# Reshaping a minibinder against a sigma-70 region 2 protein

A tryptophan sat in the modelled binding site, with phenylalanines nearby and lysines around the rim. It belonged to our target, an RNA polymerase sigma-70 region 2 domain-containing protein from Flavobacteriia. Every structure and binding verdict here came from computation, with no experimental measurement behind it.

The target sequence: MPKEETNILKQLADGNKIVIQELYTAVFPKVVSFILKNKGDRADAEDIFQKALLQLIARYKVKSFIIESSFEAYLFTVCKNLWRRELNKEKKRVTNDAVVELSREEDDMTMAALEQEKWELFQEKLNEISDNCKQLLQLFFQKTPYKKIVEKLGYSSDNVVRQRIFNCKSQLAKLIKKDPRYNDIKEL

The starting 68-residue minibinder: DELTPEEQKAFEKMLRKFKKAQRKGGSRGALFSVLFDFFLSNDFDFDNLSDEALEELYEAFLIAFFSP

A model of the two together, with the target as the first chain:
């Protein structure tokens, strides 16, 4: 079944309770685990998760954007960033406790979510380009010799295949760079 | 048909990052992220790579795309 790549943010903004409940099932346990490991409790996790959803809904209403198959990872990253800001507020308020720093594990989890967003964006755009470019790039990524590509797809020469791979690569890169999500993921 | 010095340095840096991540047991996502950044940052013809470099690029894509 194809993923509902364009619908999750719209459904959240429309108040779709089924989608909200699915996100609580899929993402909230990870948020709880992260926050418990990082000097918070379940109530903190609930507050952070709700704040993250509201923030994404507000952002969507200002400027519509698409986060499809990696939305769960993206939401988790937003939750981690919000919690990191909360820890920094406590640090600045100065308690009788030692200064709290985020662990390397939380940074690794943030990087993993970003890595998944890069993968999903790439796969989405690879499926959107022309069928000919998709086939050609998939064969190239599979280490298919140009000679076999000539035979399989009926090109006239290895040089023609090489030129088309280059053009298809350029087209794919343009599609990725046009997507608003690219600005979010390239910043890291 | 050759890379600029800047492109060659970028490719070599990408390969070092990729192999380091691979040796540390890096996830598929970590390996793909290295390739993604390189793919989007550089607009050069893959055939300007040496045969050895091209083989390493193919291997990296195979791992990133087709590993479980």
């Amino acid at each position: 079944m194809p993923k509902e790549e364009t619908n999750i943010l719209k459904q959240l903004a429309d108040g779709n309770k089924i989608v909200i409940q699915e996100l609580y099932t899929a993402v909230f346990p990870k948020v709880v685990s992260f926050i418990l490991k990082n000097k918070g409790d379940r109530a903190d996790a609930e507050d952070i998760f709700q704040k993250a959803l509201l923030q994404l809904i507000a952002r969507y209403k200002v400027k519509s954007f698409i986060i499809e198959s990696s939305f769960e990872a993206y939401l988790f990253t937003v939750c981690k960033n919000l919690w990191r800001r909360e820890l920094n507020k406590e640090k600045k308020r100065v308690t009788n406790d030692a200064v709290v720093e985020l662990s390397r594990e939380e940074d690794d989890m943030t990087m993993a979510a970003l890595e998944q967003e890069k993968w999903e964006l790439f796969q989405e755009k690879l499926n959107e380009i022309s069928d000919n470019c998709k086939q050609l790039l998939q064969l190239f990524f599979q280490k298919t010799p140009y000679k076999k590509i000539v035979e399989k797809l009926g090109y006239s020469s290895d040089n023609v295949v090489r030129q088309r791979i280059f053009n298809c690569k350029s087209q794919l890169a343009k599609l990725i760079k046009k997507d608003p999500r690219y600005n979010d993921i390239k910043e890291l | 048909d050759e890379l600029t010095p800047e492109e060659q340095k970028a490719f070599e840096k990408m390969l070092r990052k990729f192999k380091k991540a691979q040796r540390k047991g890096g996830s598929r996502g970590a390996l793909f992220s290295v390739l993604f950044d390189f793919f989007l940052s550089n607009d050069f013809d893959f055939d300007n790579l040496s045969d050895e470099a091209l083989e390493e690029l193919y291997e990296a894509f195979l791992i990133a795309f087709f590993s479980p």

The binder's second and third helices, and the loop between them, lay against target residues including Trp119, Phe122 and Phe140. Throughout, Glu68 and all residues numbered above 100 are the target's, and the rest are the binder's. Each step changed the best design so far, which we'll call the baseline.

## Ser33→Ile/Phe46→Met/Phe65→Leu

Here's what Ser33→Ile/Phe46→Met/Phe65→Leu did to this binder: it lowered predicted affinity. Ser33 had hydrogen-bonded to Lys118, Phe46 had rested on Phe140 and Lys169, and Phe65 had met Trp119, Phe122 and Phe141. Losing a hydroxyl and both rings might have mattered, but the variant could not be placed reliably, and no change could be singled out.

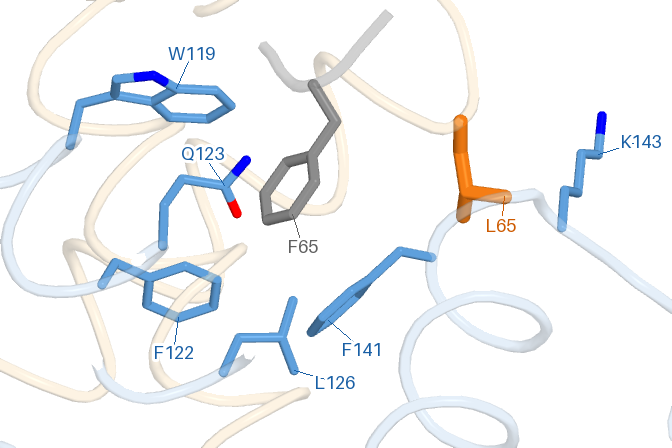
Phe65→Leu overlaid on the earlier pose near Trp119, Phe122 and Phe141, with the old side chain gray, the new one orange and target residues blue. The close-ups each come from a single predicted structure, whose polar contacts are dashed; the description keeps to bonds found in a majority of the models.

## Ser27→Phe/Arg28→Asn/Phe39→Tyr

Against the target, the Ser27→Phe/Arg28→Asn/Phe39→Tyr variant was predicted to perform far worse than the baseline. Ser27 and Arg28 had only grazed Glu115 and Trp119, whereas Phe39 had nestled against Phe122, Lys169 and Leu172. With no dependable pose, the cause stayed open.

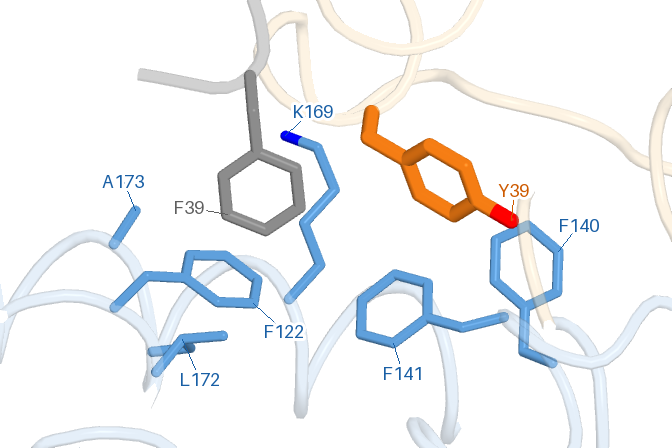
Phe39→Tyr overlaid on the earlier pose near Phe122, Lys169 and Leu172.

## Asp37→Glu

In the Asp37→Glu variant, the binder's modelled hold was far weaker. Asp37, on the second helix, had formed a salt bridge with Lys118. Glutamate kept the charge and added just a methylene, yet no trustworthy pose emerged, and the contacts offered no explanation.

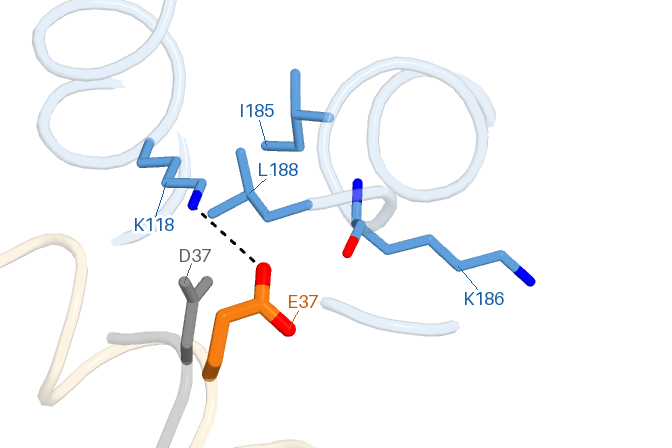
Asp37→Glu near the target's Lys118 and Ile185.

## Phe39→Tyr

Grafting Phe39→Tyr onto the baseline improved its predicted grip. The ring still lay against Phe122, Lys169 and Leu172, and the residue now hydrogen-bonded to the backbone of Lys169. That added bond probably outweighed the polar contacts lost by Asn42 and Asp43 in the loop. Tyr39 was carried forward, and its success suggested that the earlier triple change had suffered from position 27 or 28, or from the combination.

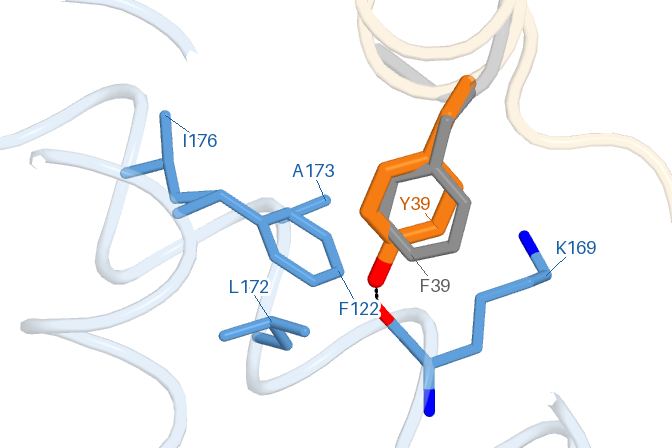
Phe39→Tyr beside Phe122, Lys169 and Leu172.

## Tyr39→Asp/Asn42→Gln

For Tyr39→Asp/Asn42→Gln, the prediction was probably a far worse binder. Asn42 had only brushed Lys169, but Tyr39 had supplied both packing and a hydrogen bond. A short, charged aspartate seemed a poor match for Phe122 and Leu172, although the paired changes and unreliable pose left that an inference.

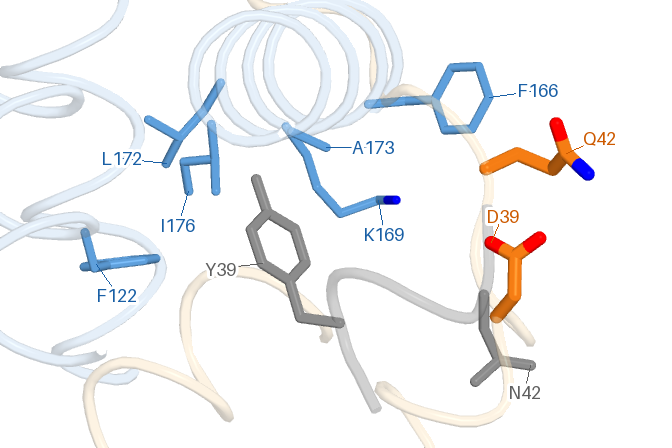
Tyr39→Asp/Asn42→Gln overlaid on the earlier pose near Phe122, Lys169 and Leu172.

## Tyr58→Arg

Tyr58→Arg raised predicted affinity. On the third helix, arginine preserved tyrosine's packing against Phe140 and Lys143 and added hydrogen bonds to the backbone of Phe140 and Thr144. Its long stem and donor-rich tip plausibly suited a surface offering both nonpolar atoms and carbonyl oxygens. Leu54 also settled against Phe140 and Tyr146, while Asp47 lost its bond to Tyr146. Arg58 joined the baseline.

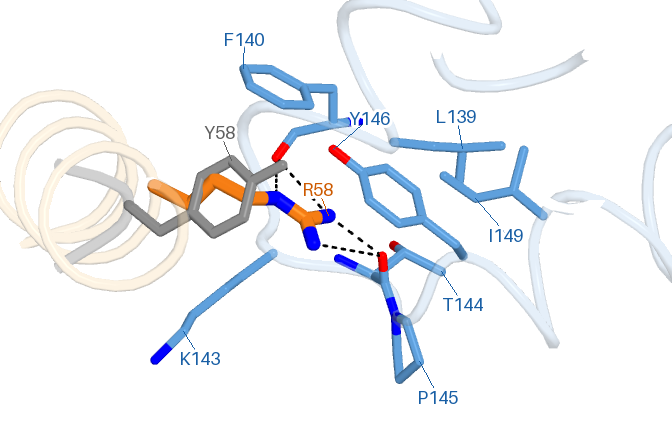
Tyr58→Arg beside Phe140, Lys143 and Thr144.

## Asp43→Val

The Asp43→Val variant was predicted to fare far worse than the baseline, and it had no reliable pose. Asp43 could form a salt bridge with Lys169 and a hydrogen bond with Ser170, though these came and went between models. Valine could offer neither, and its branched side chain might also have strained the loop.

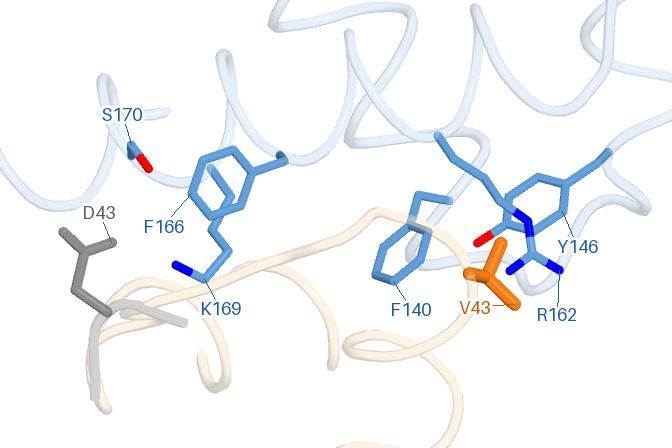
Asp43→Val overlaid on the earlier pose near Lys169 and Ser170.

## Asp37→Glu

With Asp37→Glu on the newer baseline, the modelled hold was essentially unchanged. Glutamate kept the Lys118 salt bridge and bonded to the backbone of Glu187, but also came close to that residue's negative charge, perhaps cancelling any gain. Its earlier failure evidently did not hold for every background. Asp37 stayed.

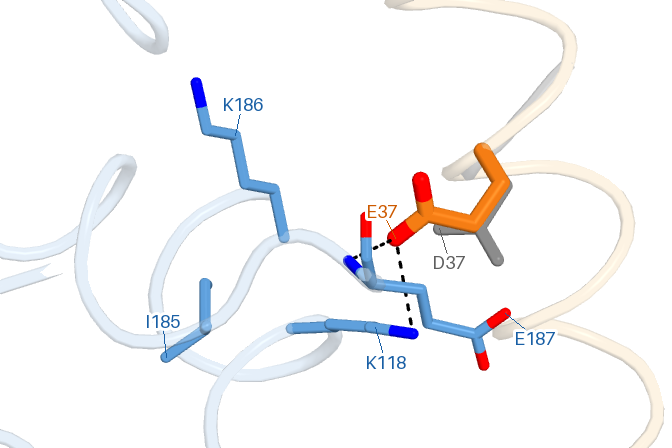
Asp37→Glu near Lys118 and Glu187.

## Leu40→Met/Asp45→Gly/Asp51→Gly

Adding Leu40→Met/Asp45→Gly/Asp51→Gly left the predicted grip about the same. Methionine covered leucine's patch of Ala173, Ile176, Lys177 and Tyr182, though without the backbone hydrogen bond to Lys177. The glycines gave up most contact with Phe166 and a faint touch on Arg162. Asp47 lost its salt bridge, while Ala30 gained a backbone bond to Glu115. The baseline stood.

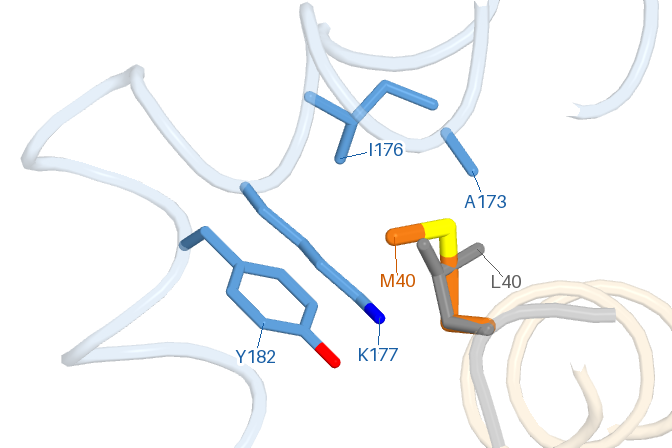
Leu40→Met among Ala173, Ile176, Lys177 and Tyr182.

## Gly29→Arg/Phe66→Tyr

The prediction for Gly29→Arg/Phe66→Tyr was probably a better binder. Gly29, early in the second helix, had scarcely reached Glu115. Arginine stretched along Glu115, Gln116 and Trp119, forming a salt bridge with Glu68 and a hydrogen bond with Gln116. On the third helix, Tyr66 kept phenylalanine's contact with Gln142 and added a hydrogen bond to it. Either change could have helped, and both were carried forward.

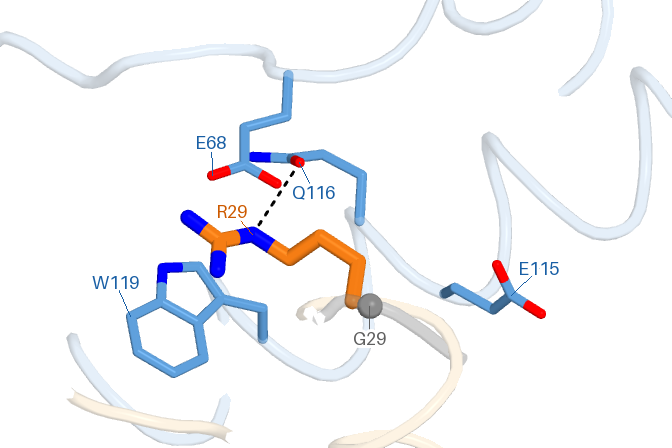
Gly29→Arg beside Glu68, Glu115, Gln116 and Trp119.

## Ala30→His/Phe44→Ile/Arg58→Asp

Here's what Ala30→His/Phe44→Ile/Arg58→Asp did: it sharply lowered predicted affinity. His30 gained a hydrogen bond to Glu115, while Ile44 lost the backbone bond to Lys169. Asp58 traded arginine's bonds to the target backbone for a hydrogen bond with Tyr146 and a salt bridge with Lys169. The binder shifted, and Tyr39 came away from Phe122 and Leu172. The new polar contacts apparently could not make up for that displacement, whichever change caused it.

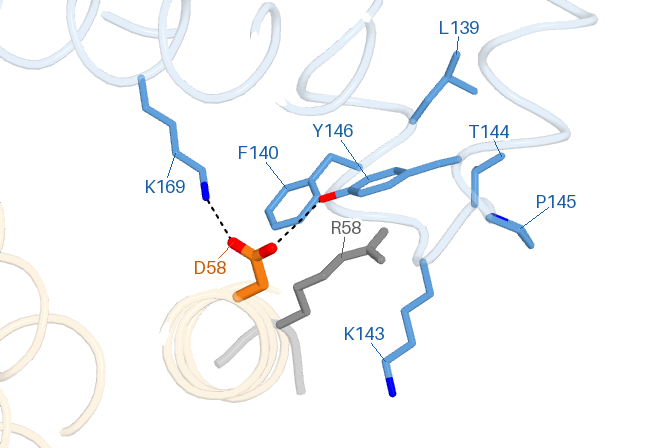
Arg58→Asp near Phe140, Thr144, Tyr146 and Lys169.

## Phe32→Ile

Against the target, Phe32→Ile was predicted to perform far worse than the baseline. From the second helix, the ring of Phe32 had spanned Lys118, Trp119 and Phe122. Isoleucine reached only Trp119, and Phe65 lost contact with Phe141. The smaller, branched side chain probably left this patch underfilled.

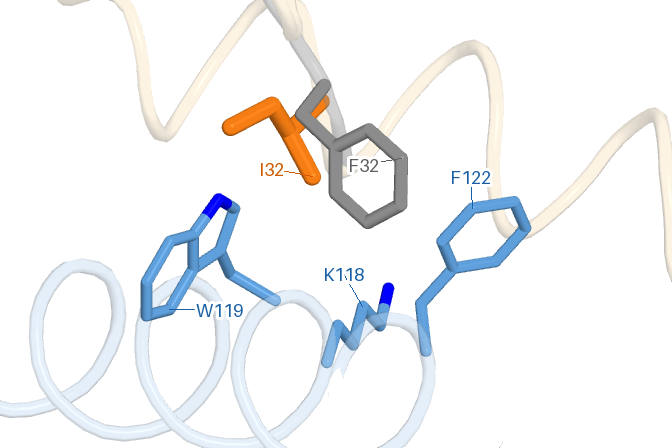
Phe32→Ile beside Lys118, Trp119 and Phe122.

## Phe32→Leu

In the Phe32→Leu variant, the modelled hold was far weaker too. Leucine likewise touched only Trp119, and a new backbone hydrogen bond between Leu62 and Phe141 did not compensate. Since leucine suits helices well, the shared problem was more likely the missing ring than isoleucine's branching.

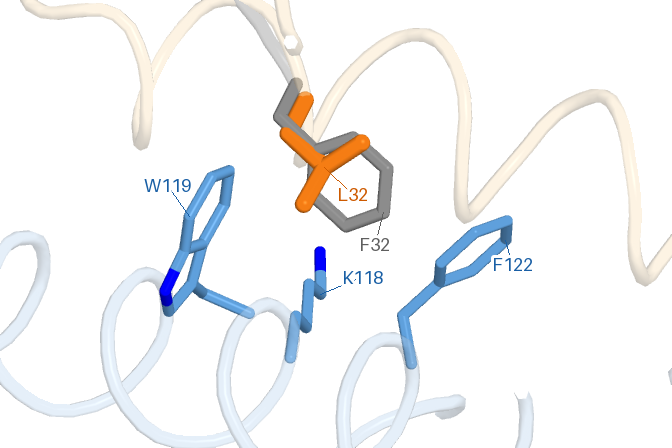
Phe32→Leu beside Lys118, Trp119 and Phe122.

## Glu55→Asp

Grafting Glu55→Asp onto the baseline left its predicted grip about the same. Both acids formed a salt bridge from the third helix to Lys143, whose flexible side chain could presumably accommodate either length. Glu55 remained.

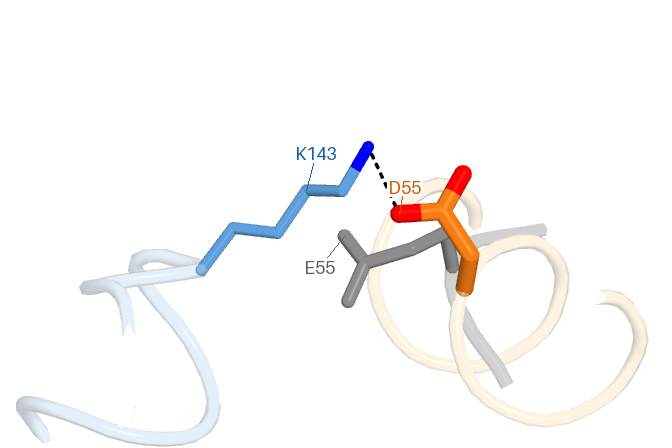
Glu55→Asp beside Lys143.

## Arg29→Asn/Phe44→Glu/Phe46→Ile

By prediction, Arg29→Asn/Phe44→Glu/Phe46→Ile was probably neutral. Asn29 kept the Gln116 hydrogen bond but lost Glu68 and Trp119. In the loop, Glu44 made no lasting contact, and Ile46 left Phe140 and only skimmed Lys169. Other contacts fell away too, but Arg28 now met Trp119 and Asp43 paired with Lys177, perhaps balancing the losses. The baseline stayed.

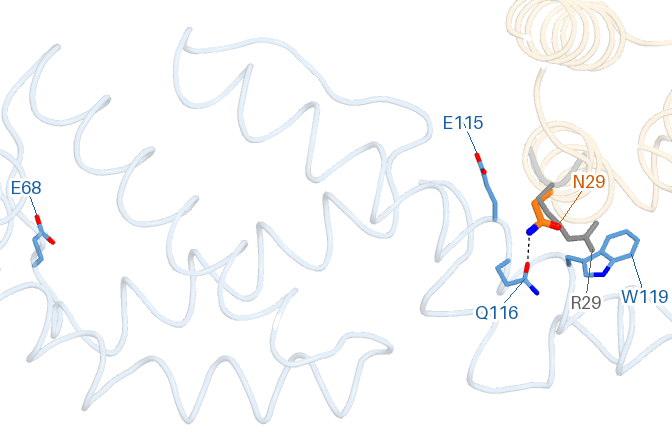
Arg29→Asn near Glu68, Glu115, Gln116 and Trp119.

## Phe44→Val

Phe44→Val kept predicted affinity roughly unchanged. The backbone bond to Lys169 disappeared and the loop's contacts rearranged, with Asp47 and Leu54 replacing Asp45 against Phe166. Neither that bond nor this ring appeared essential, though Phe44 was retained.

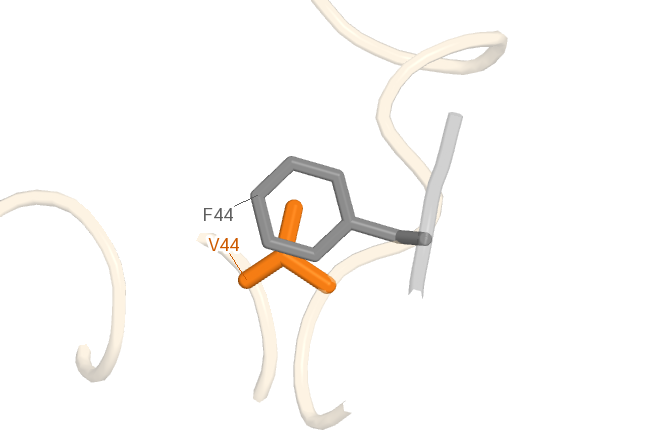
Phe44→Val, with no target residue near enough to be drawn.

## Gly26→Ala/Leu62→Lys/Phe65→Met

The Gly26→Ala/Leu62→Lys/Phe65→Met variant was predicted to outperform the baseline. Position 26 stayed clear of the target. Lys62 preserved leucine's packing on Gln142 and Lys143, and its backbone hydrogen-bonded to that of Phe141. Met65 met Trp119, Phe122 and Phe141 just as phenylalanine had, so a ring was not required there. Flexible side chains may have let the third helix seat better, but no change was isolated. All three were carried forward.

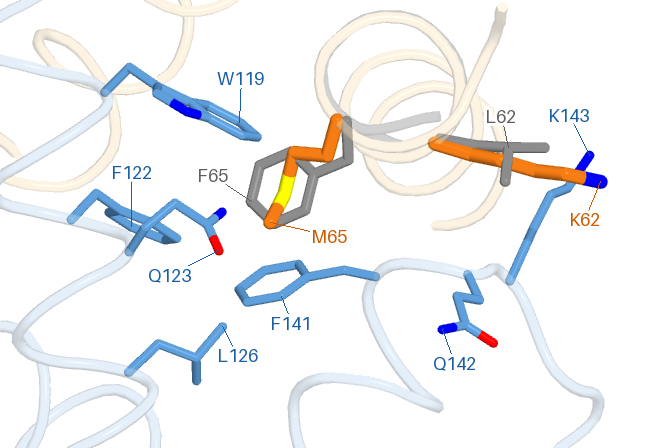
Leu62→Lys/Phe65→Met near Trp119, Phe122, Phe141, Gln142 and Lys143.

## Leu40→Ile/Lys62→His/Ala64→Ser

In the Leu40→Ile/Lys62→His/Ala64→Ser variant, the modelled hold was weaker. Ile40 kept leucine's contacts, and Ser64, like alanine, only grazed Trp119. His62 still lay against Gln142 and Lys143 but lacked the backbone bond to Phe141. Elsewhere, Tyr39 left Leu172, Phe44 lost its bond to Lys169, and Asp47 stopped packing against Arg162. These scattered losses suggested a poorer fit without identifying a single cause.

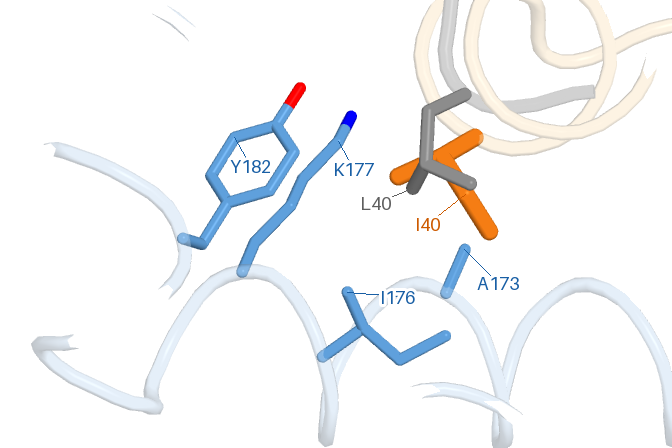
Leu40→Ile among Ala173, Ile176, Lys177 and Tyr182.

## What this target wants from a binder

The best design carried Gly26→Ala/Gly29→Arg/Phe39→Tyr/Tyr58→Arg/Leu62→Lys/Phe65→Met/Phe66→Tyr. Its interface was modelled with confidence, and it was predicted to bind far better than the starting design.

Its sequence: DELTPEEQKAFEKMLRKFKKAQRKGASRRALFSVLFDFYLSNDFDFDNLSDEALEELREAFKIAMYSP

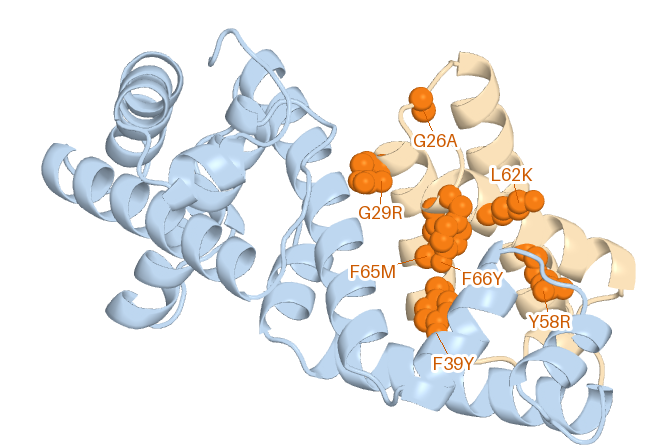
The whole final complex, with the target pale blue, the binder pale orange and side chains that differ from the start as orange spheres.

The predictions favored a nonpolar core, with the ring of Phe32 against Trp119 and Phe122, Phe36 and Leu40 against Ile176 and Tyr182, and Phe61 and Met65 against Phe141. The clearest individual gains came from Tyr39 and Arg58, which preserved packing while adding hydrogen bonds to the target's backbone.

Around that core, the favored design placed acids at 37 and 47 opposite Lys118 and Arg162, with Ser33 also bonding to Lys118. Arg29, Lys62, Met65 and Tyr66 were supported only in combinations, while positions 44 and 55 tolerated conservative or smaller replacements.

The predictions argued against isoleucine or leucine at 32 and valine at 43, and, less directly, against aspartate at 39 or 58. Above all, they favored adding polar contacts where the packing beneath them stayed intact.